The target is a DNA-binding protein of the MmcQ/YjbR family, or possibly one domain of it. Its binding site combines strands and loops, with aromatic and methionine side chains lying alongside lysines.

Target sequence: MNHEQIMTYGLGKPGTSVRYPFDPAMPVLYVGDKMFALLGSHQGWPSVNLKCDPDGAWLTREQYPDTVFGGYHMNKRHWNTVLLNGTVPWNELRDFVDESYQLVVAKLPKRAREQLASTQPKQVRS

Starting minibinder, 65 residues: DLVVIRVRSFLKSDDEDELRFLLLSSPSKAGFNLSDEQEDELFKSMSYYKDDDGNIYFIFERPPQ

Folding the sequences together gives this model.
């Protein structure tokens, strides 16, 4: 798995966009005006910084001690850095992306959350 | 003593996660050999301001050692 898989999955969620606030080579996924996934490099691997519940973050680091770290250049209580080195399965990585998105949405101002509820689905109807 | 780090950025948000990443990824910060804990303490104590020319100034006490 790689940055492209994460970007495709994350940008399928309502209200999302990609920006380059720090470096033109580093995509950052936003919901509204808040980051929920930072796509960088760490320890020679592609990586993603994702928001997490503080208690869950610690447990995930214990489960994957060579792959999941306290958020690089982030508040380590609320962010993990996940190396994209094959150790975390794609289904679980999708769950981490979902959690980050949901945590960020929960902290958006009420009007921004209401705007998301009115956003058209990106999926094709059958 | 006080340290001032100037970073060129048109980042308009006051979002703590964006500002933290901007400061900690800055080459100007590379002169400080901070542990993860020291980084957390620095961010708790620092202040910042932005000018109209696309500069963000981070202001903090020089870390020990």
């Amino acid at each position: 798995m790689n940055h492209e898989q994460i970007m495709t999955y994350g940008l399928g969620k309502p209200g999302t966009s990609v920006r380059y606030p720090f470096d033109p080579a580093m995509p950052v996924l936003y919901v509204g005006d808040k980051m929920f996934a930072l796509l960088g490099s760490h320890q020679g691997w592609p990586s993603v910084n994702l928001k997490c519940d503080p208690d869950g973050a610690w447990l995930t680091r214990e489960q994957y001690p060579d792959t999941v770290f306290g958020g690089y250049h982030m508040n380590k209580r609320h962010w993990n850095t996940v190396l994209l080195n094959g150790t975390v399965p794609w289904n679980e990585l999708r769950d981490f992306v979902d959690e980050s998105y949901q945590l960020v949405v929960a902290k958006l101002p009420k009007r921004a959350r209401e705007q998301l509820a009115s956003t058209q689905p990106k999926q094709v109807r059958s | 003593d006080l340290v001032v780090i100037r970073v060129r950025s048109f980042l308009k948000s006051d979002d703590e996660d964006e500002l933290r990443f901007l400061l900690l990824s800055s080459p100007s910060k590379a002169g400080f050999n901070l542990s993860d804990e020291q980084e957390d303490e620095l961010f708790k104590s620092m202040s910042y301001y932005k000018d109209d020319d696309g500069n963000i100034y981070f202001i903090f006490e020089r870390p020990p050692q």

At the start, the binder's first helix lies against target Phe22, Met26, Tyr30, Met35, Leu38 and Trp79, and against the loop carrying His73, Met74 and Asn75. Acidic binder residues on a loop and the second helix reach target Lys34 and Lys76.

All structures and binding outcomes here are computed from modeled complexes, not measured. Each trial makes one or two swaps in the incumbent, the best binder so far, and swaps carry forward only if predicted binding improves.

Problem 1. If the binder acquires phenylalanine in place of Glu18 and methionine in place of Phe21, which way does binding move?

Solution. Downward, the prediction says. Both positions are on the first helix. Glu18 hydrogen-bonds to target Tyr30 and touches Phe22 and Met35, whereas phenylalanine cannot make that bond and meets only Pro21 and Phe22. Methionine at binder position 21 keeps target Phe22, His73 and Met74 but loses Met26 and Leu38. The salt bridge from binder Glu39 to target Lys76 also goes. Either swap could be responsible.

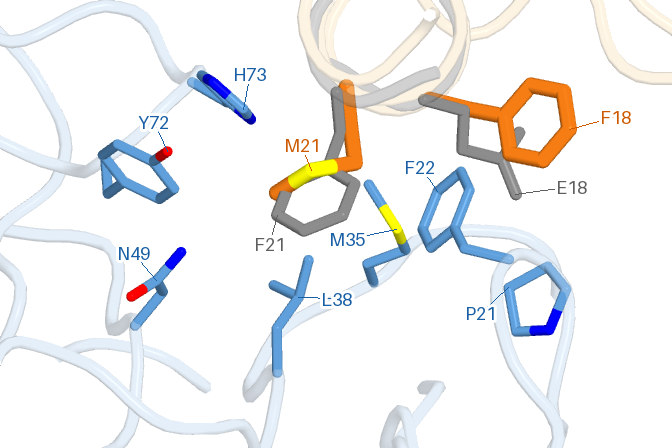
Phenylalanine in place of Glu18 and methionine in place of Phe21, with old side chains gray, new ones orange and target residues, including Pro21, Phe22, Met35 and Leu38, blue. Each close-up shows one of several predicted models, with close polar atoms joined by dashes; the text goes by what most predictions agree on, which may be fewer bonds.

Problem 2. Is a variant with phenylalanine in place of Leu22 likely to gain or lose affinity?

Solution. It is predicted to lose affinity. Both side chains rest against target Phe22 from the first helix. Elsewhere, binder Glu39 gains hydrogen bonds to target His73, while binder Asp15 loses its salt bridge to target Lys34. The bulkier ring may shift how the binder sits.

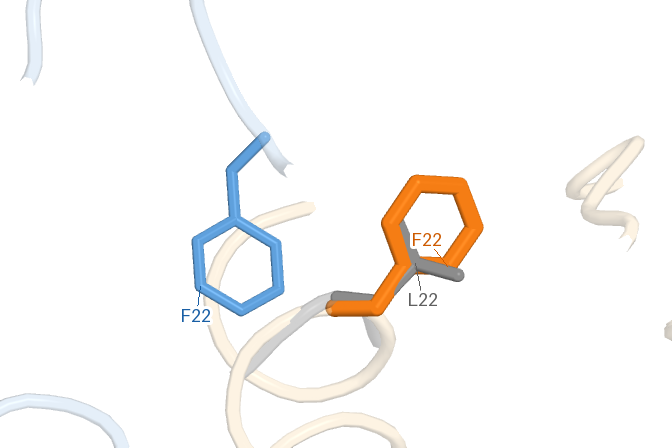
Phenylalanine in place of binder Leu22, beside target Phe22.

Problem 3. With leucine in place of Phe21 and histidine in place of Ser25, would binding suffer?

Solution. Yes, modeled binding suffers. Leucine picks up target Met35 but gives up Met26, Leu38 and His73. One helical turn along, histidine meets target Phe22 and Met26, where serine touches His73. Binder Leu24 also loses its backbone hydrogen bond to target His73. A broad aromatic ring may span this patch better than leucine or methionine, though neither replacement is tested alone.

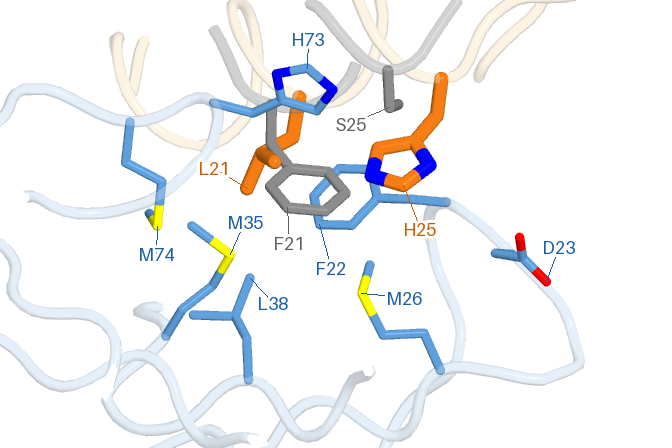
Leucine in place of Phe21 and histidine in place of Ser25, with target Phe22, Met26, Met35, Leu38 and His73.

Problem 4. Should a design with glutamine in place of Arg20 and threonine in place of Leu22 bind worse than the incumbent?

Solution. Yes, it is predicted to bind far worse. In the incumbent, Arg20 lies against target Met74 and Asn75, and Leu22 against target Phe22. The variant cannot be placed reliably on the target, so its contacts are unknown. Reduced nonpolar surface on the first helix is a plausible cause.

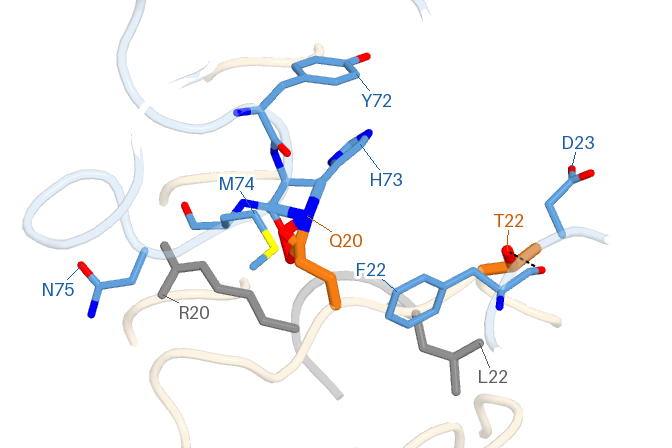
Glutamine in place of Arg20 and threonine in place of Leu22, with target Phe22, Met74 and Asn75.

Problem 5. Does the variant with asparagine in place of Leu24 lose affinity?

Solution. No, it gains predicted affinity. This first-helix position already touches target His73 and hydrogen-bonds to it through the binder backbone. Asparagine keeps both interactions and adds a bond from its amide to the backbone of His73, which leucine cannot offer. That apparently outweighs losing the salt bridge between binder Glu39 and target Lys76. The Asn24 design becomes the incumbent.

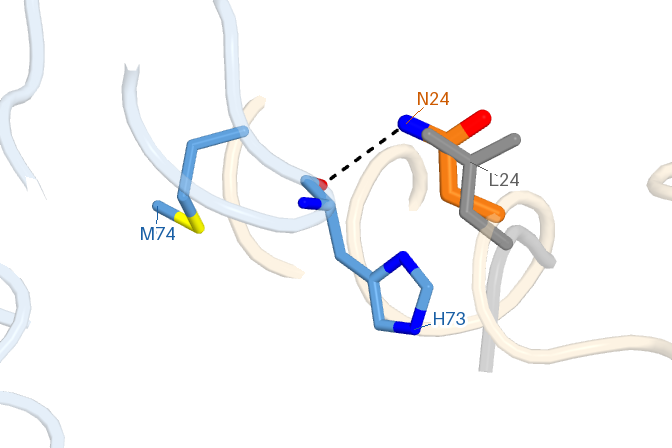
Asparagine in place of Leu24, near target His73 and Met74.

Problem 6. Suppose the incumbent takes asparagine in place of Arg20. In which direction does binding go?

Solution. Sharply downward, in the model. Arginine's long side chain lies along target Met74 and Asn75, while the short asparagine only grazes His73. Binder Asn24 also loses its bond to the target backbone. Together, these changes suggest a looser hold on the loop.

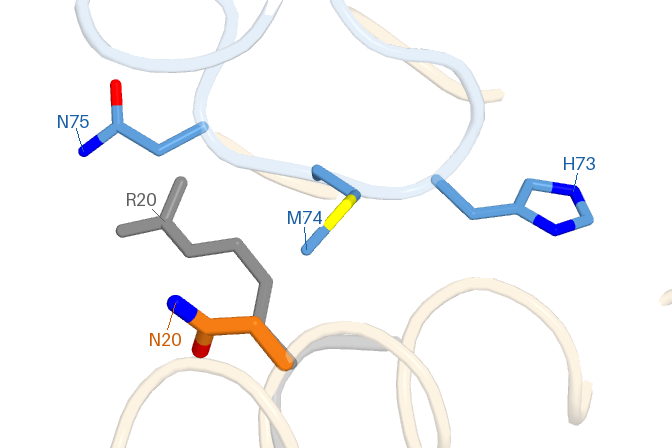
Asparagine in place of Arg20, with target His73, Met74 and Asn75.

Problem 7. Assess whether glutamate in place of Asp15 is likely to raise or lower affinity.

Solution. It is expected to lower affinity. From this binder loop, either acid forms a salt bridge with target Lys34, and the longer glutamate adds packing against it. Binder Leu11 also reaches target Phe22. The contacts do not explain the decline.

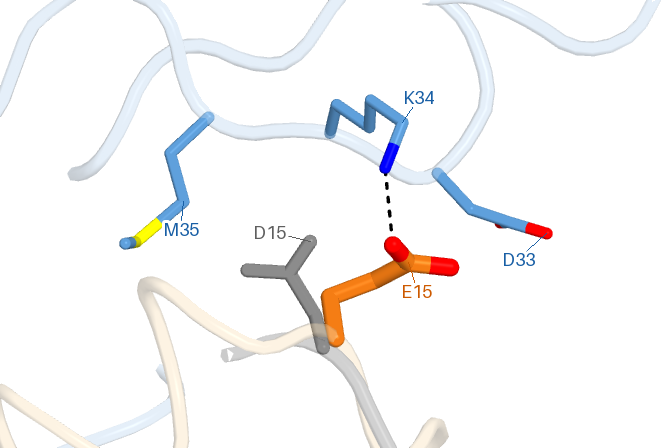
Glutamate in place of Asp15, near target Asp33, Lys34 and Met35.

Problem 8. Would binding suffer with asparagine in place of Arg20 and arginine in place of Lys50?

Solution. Yes, predicted binding suffers badly. Position 50, on the binder's second strand, makes no lasting target contact with either side chain. Asn20 again lets go of target Met74 and Asn75, and binder Asn24 again loses its side-chain hydrogen bond. The result resembles that of Asn20 alone, with no sign of rescue.

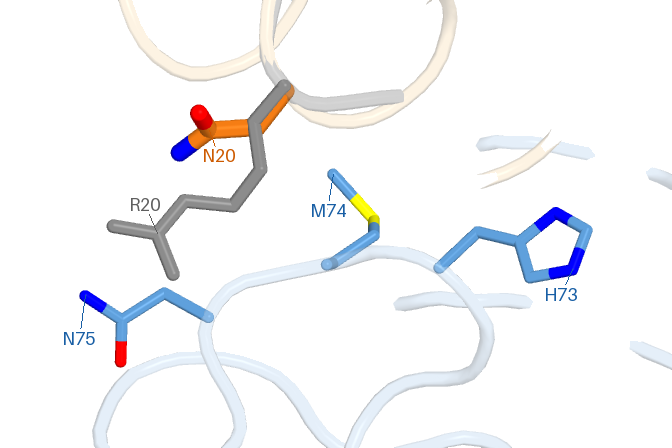
Asparagine in place of Arg20, beside target His73, Met74 and Asn75.

Problem 9. In choosing designs to keep, should we expect worse binding with aspartate in place of Glu18 and tyrosine in place of Asn24?

Solution. Yes, computed binding is far worse than the incumbent's. The shorter acid still hydrogen-bonds to target Tyr30 and touches Met35, but no longer packs against the Phe22 and Tyr30 rings. Tyrosine stays against target His73 without asparagine's bond to its backbone. Each swap removes something, and their shares cannot be separated.

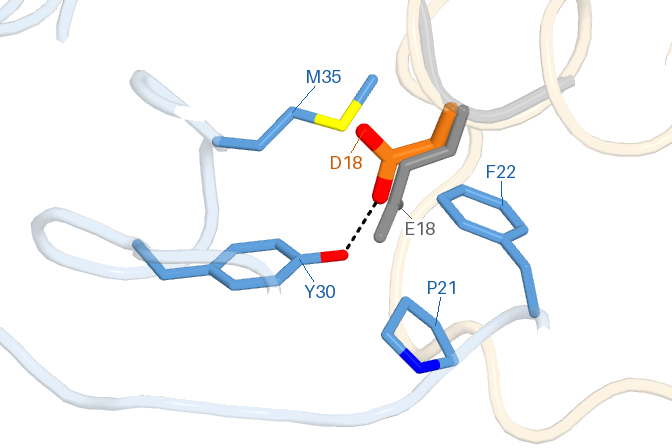
Aspartate in place of Glu18, with target Pro21, Phe22, Tyr30 and Met35.

Problem 10. Is affinity lost with alanine in place of Leu11 and serine in place of Asn24?

Solution. Yes, the predicted loss is large. In a binder loop, alanine settles against target Pro21, which leucine only brushes. Serine still touches target His73 but makes no bond to its backbone, perhaps being too short. That may contribute, but the contacts do not readily account for so steep a fall.

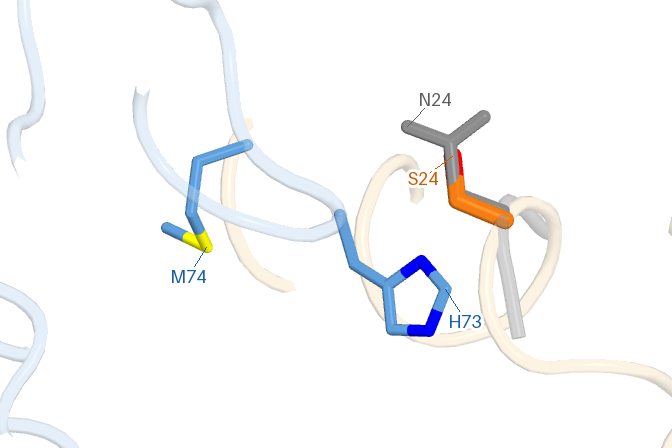
Serine in place of Asn24, near target His73 and Met74.

Problem 11. Where does binding move if the incumbent acquires glycine in place of Asn24?

Solution. Downward, by prediction. The binder backbone still hydrogen-bonds to target His73, but the side chain's packing and hydrogen bond both vanish. This single swap suggests that the side chain contributes, although glycine's flexibility may also weaken the helix.

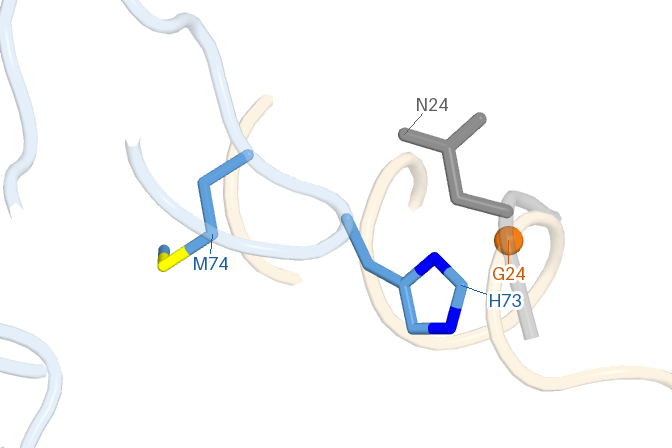
Glycine in place of Asn24, with target His73 and Met74.

Problem 12. Judge whether a variant with alanine in place of Glu16 gains or loses affinity.

Solution. Likely neither, as modeled affinity holds. Although position 16 is on the first helix, neither side chain engages the target steadily, so its charge seems dispensable. The incumbent stays.

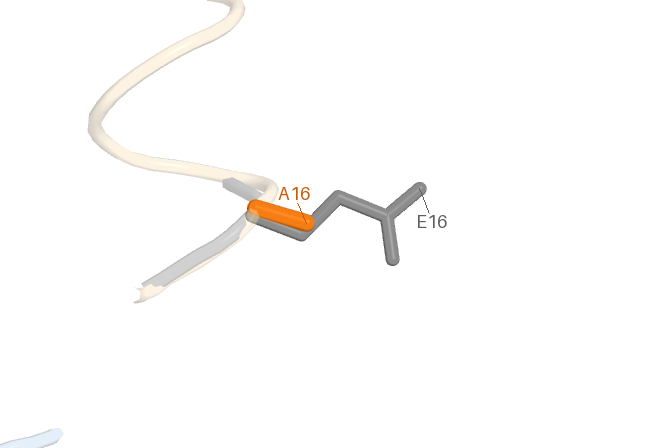
Alanine in place of Glu16, with no target residue close enough to draw.

Problem 13. If the binder had arginine in place of Phe10 and glycine in place of Asn24, would binding suffer?

Solution. Yes, it is expected to suffer. Loop position 10 has no stable contact with the target before or after. Glycine again removes the side-chain interactions with target His73, and binder Phe21 slips off target Met74. Since glycine alone is unfavorable, it may be explanation enough.

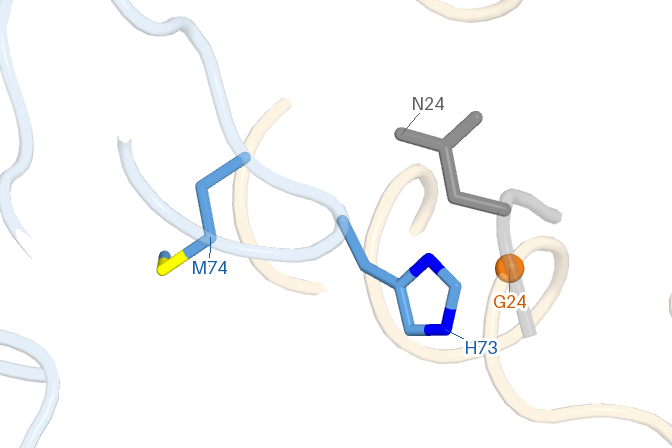
Glycine in place of Asn24, beside target His73 and Met74.

Problem 14. Should the variant with isoleucine in place of Val4 bind worse than the incumbent?

Solution. No, it is predicted to bind about equally well. This conservative swap on the first strand lies outside the interface. Binder Ser25 picks up contact with target His73 without evident benefit, and Val4 is retained.

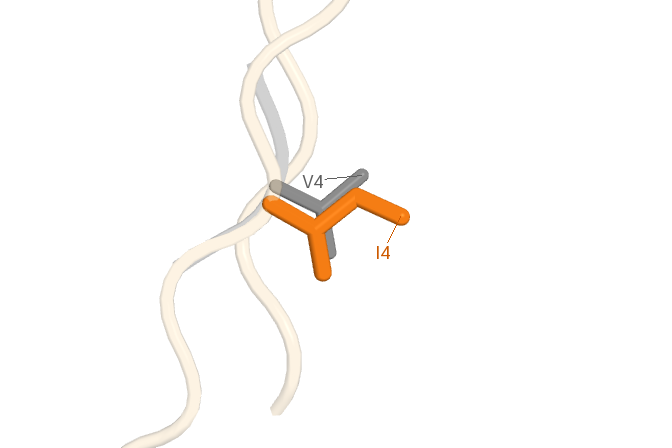
Isoleucine in place of Val4, with no target residue near enough to show.

Problem 15. Does the binder lose affinity with isoleucine in place of Arg20?

Solution. No, computed affinity is preserved. Isoleucine keeps the contact with target Met74, while binder Asp40 and Phe43 take over contact with target Asn75. Packing against Met74 therefore seems to matter more than a positive charge at position 20. With no gain, the swap is not carried forward.

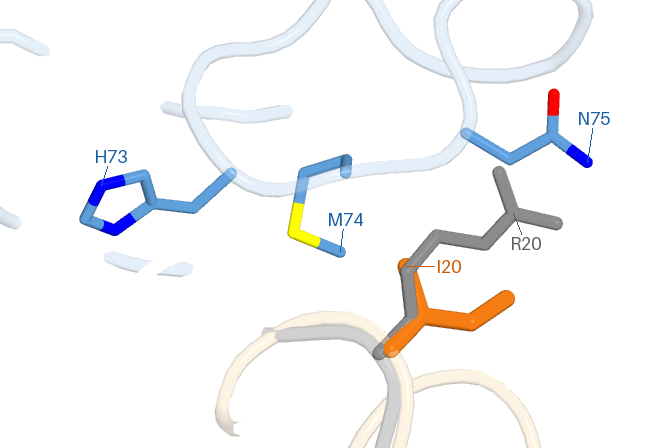
Isoleucine in place of Arg20, with target His73, Met74 and Asn75.

Problem 16. Given asparagine in place of Arg20 and alanine in place of Pro27, which way does binding move?

Solution. Upward, the model predicts. Asn20 now rests against target Met74, though it lacks arginine's contact with Asn75. Binder Phe21 gains a backbone-to-backbone hydrogen bond with target His73, binder Ser25 touches that histidine, and binder Asp36 forms a salt bridge with target Lys76. These gains appear to offset binder Asn24 losing both its hydrogen bonds.

Position 27 makes no steady target contact as either residue, yet Ala27 is all that separates this variant from the much poorer one with Asn20 alone. Proline lacks a backbone amide hydrogen and disrupts helices, so its removal may let the first helix seat differently. Alanine is not tested alone, leaving open whether Asn20 helps or is merely tolerated. Both swaps join Asn24 in the new incumbent.

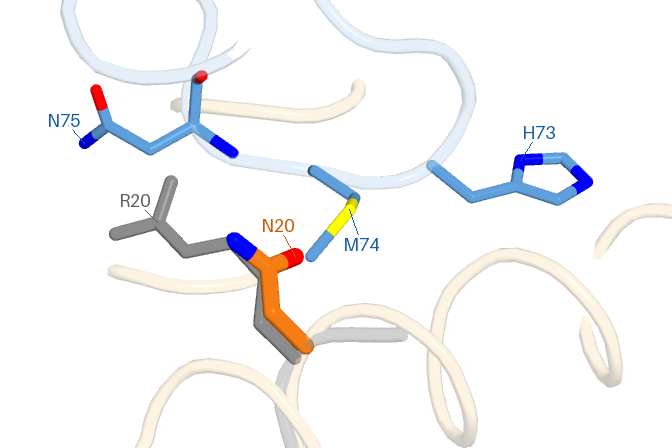
Asparagine in place of Arg20, near target His73, Met74 and Asn75.

Problem 17. Is affinity likely to rise or fall with isoleucine in place of Leu2 and alanine in place of Glu16?

Solution. Neither, as predicted affinity stays level. These positions, on the first strand and first helix, have no persistent target contacts in either design, and the interface is unchanged. Neither swap is kept.

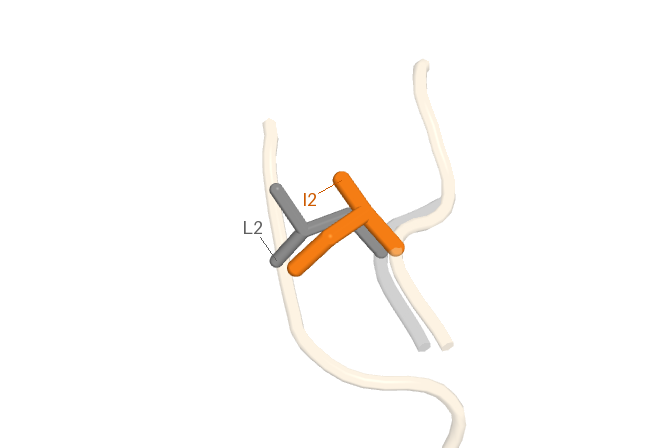
Isoleucine in place of Leu2, with no target residue within drawing range.

Problem 18. Would tryptophan in place of Glu18 and tyrosine in place of Asp36 hurt binding?

Solution. Yes, modeled binding weakens. Tryptophan keeps contact with target Phe22 and Met35 but loses the hydrogen bond to Tyr30. On the second helix, tyrosine touches target Gly70 and Lys76 but cannot replace aspartate's salt bridge. A new bridge from binder Asp17 to target Lys51 is apparently not enough. Aromatic bulk seems a poor exchange for these polar interactions, though neither swap is isolated.

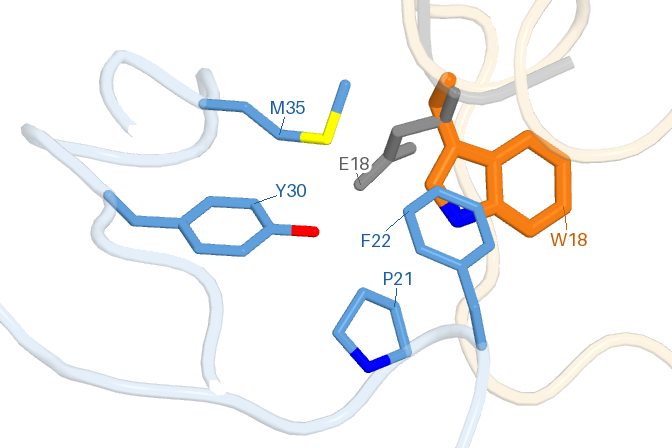
Tryptophan in place of Glu18, with target Pro21, Phe22, Tyr30 and Met35.

The best design overall comes from trial 16, with asparagine in place of Arg20, asparagine in place of Leu24 and alanine in place of Pro27. It is predicted to bind far better than the starting design, and its interface is modeled with confidence.

Final sequence: DLVVIRVRSFLKSDDEDELNFLLNSSASKAGFNLSDEQEDELFKSMSYYKDDDGNIYFIFERPPQ

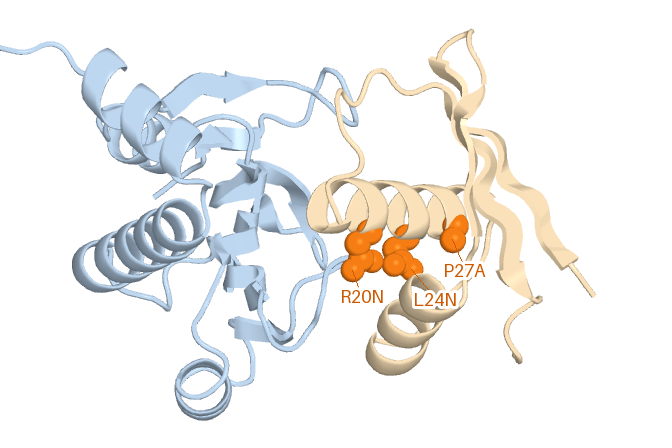
The whole final complex, with the target pale blue, the binder pale orange and the side chains that differ from the start as orange spheres.

For this target, the predictions favor a helix with a hydrophobic center. Binder Phe21 spans target Phe22, Met26, Leu38, His73 and Met74, and leucine suits binder position 22 better than phenylalanine. Position 20 appears to need contact with target Met74, which arginine or isoleucine provides, and asparagine does only alongside Ala27. Asparagine is the favored residue tried at position 24, against target His73, even though its hydrogen bonds do not survive in the final model.

Around that center, the predictions favor acidic side chains. Binder Asp15 pairs with target Lys34, binder Asp17 with target Trp79 and binder Glu18 with target Tyr30, while binder Asp36, Glu39 and Asp40 gather around target Lys76. Positions 17, 39 and 40 are never varied, and the evidence at 18, 21 and 36 comes from paired swaps. Within those limits, the models argue against lengthening Asp15, shortening Glu18, trading interface acids for aromatic rings, removing the ring of Phe21, putting glycine at position 24, or using asparagine at position 20 while Pro27 remains.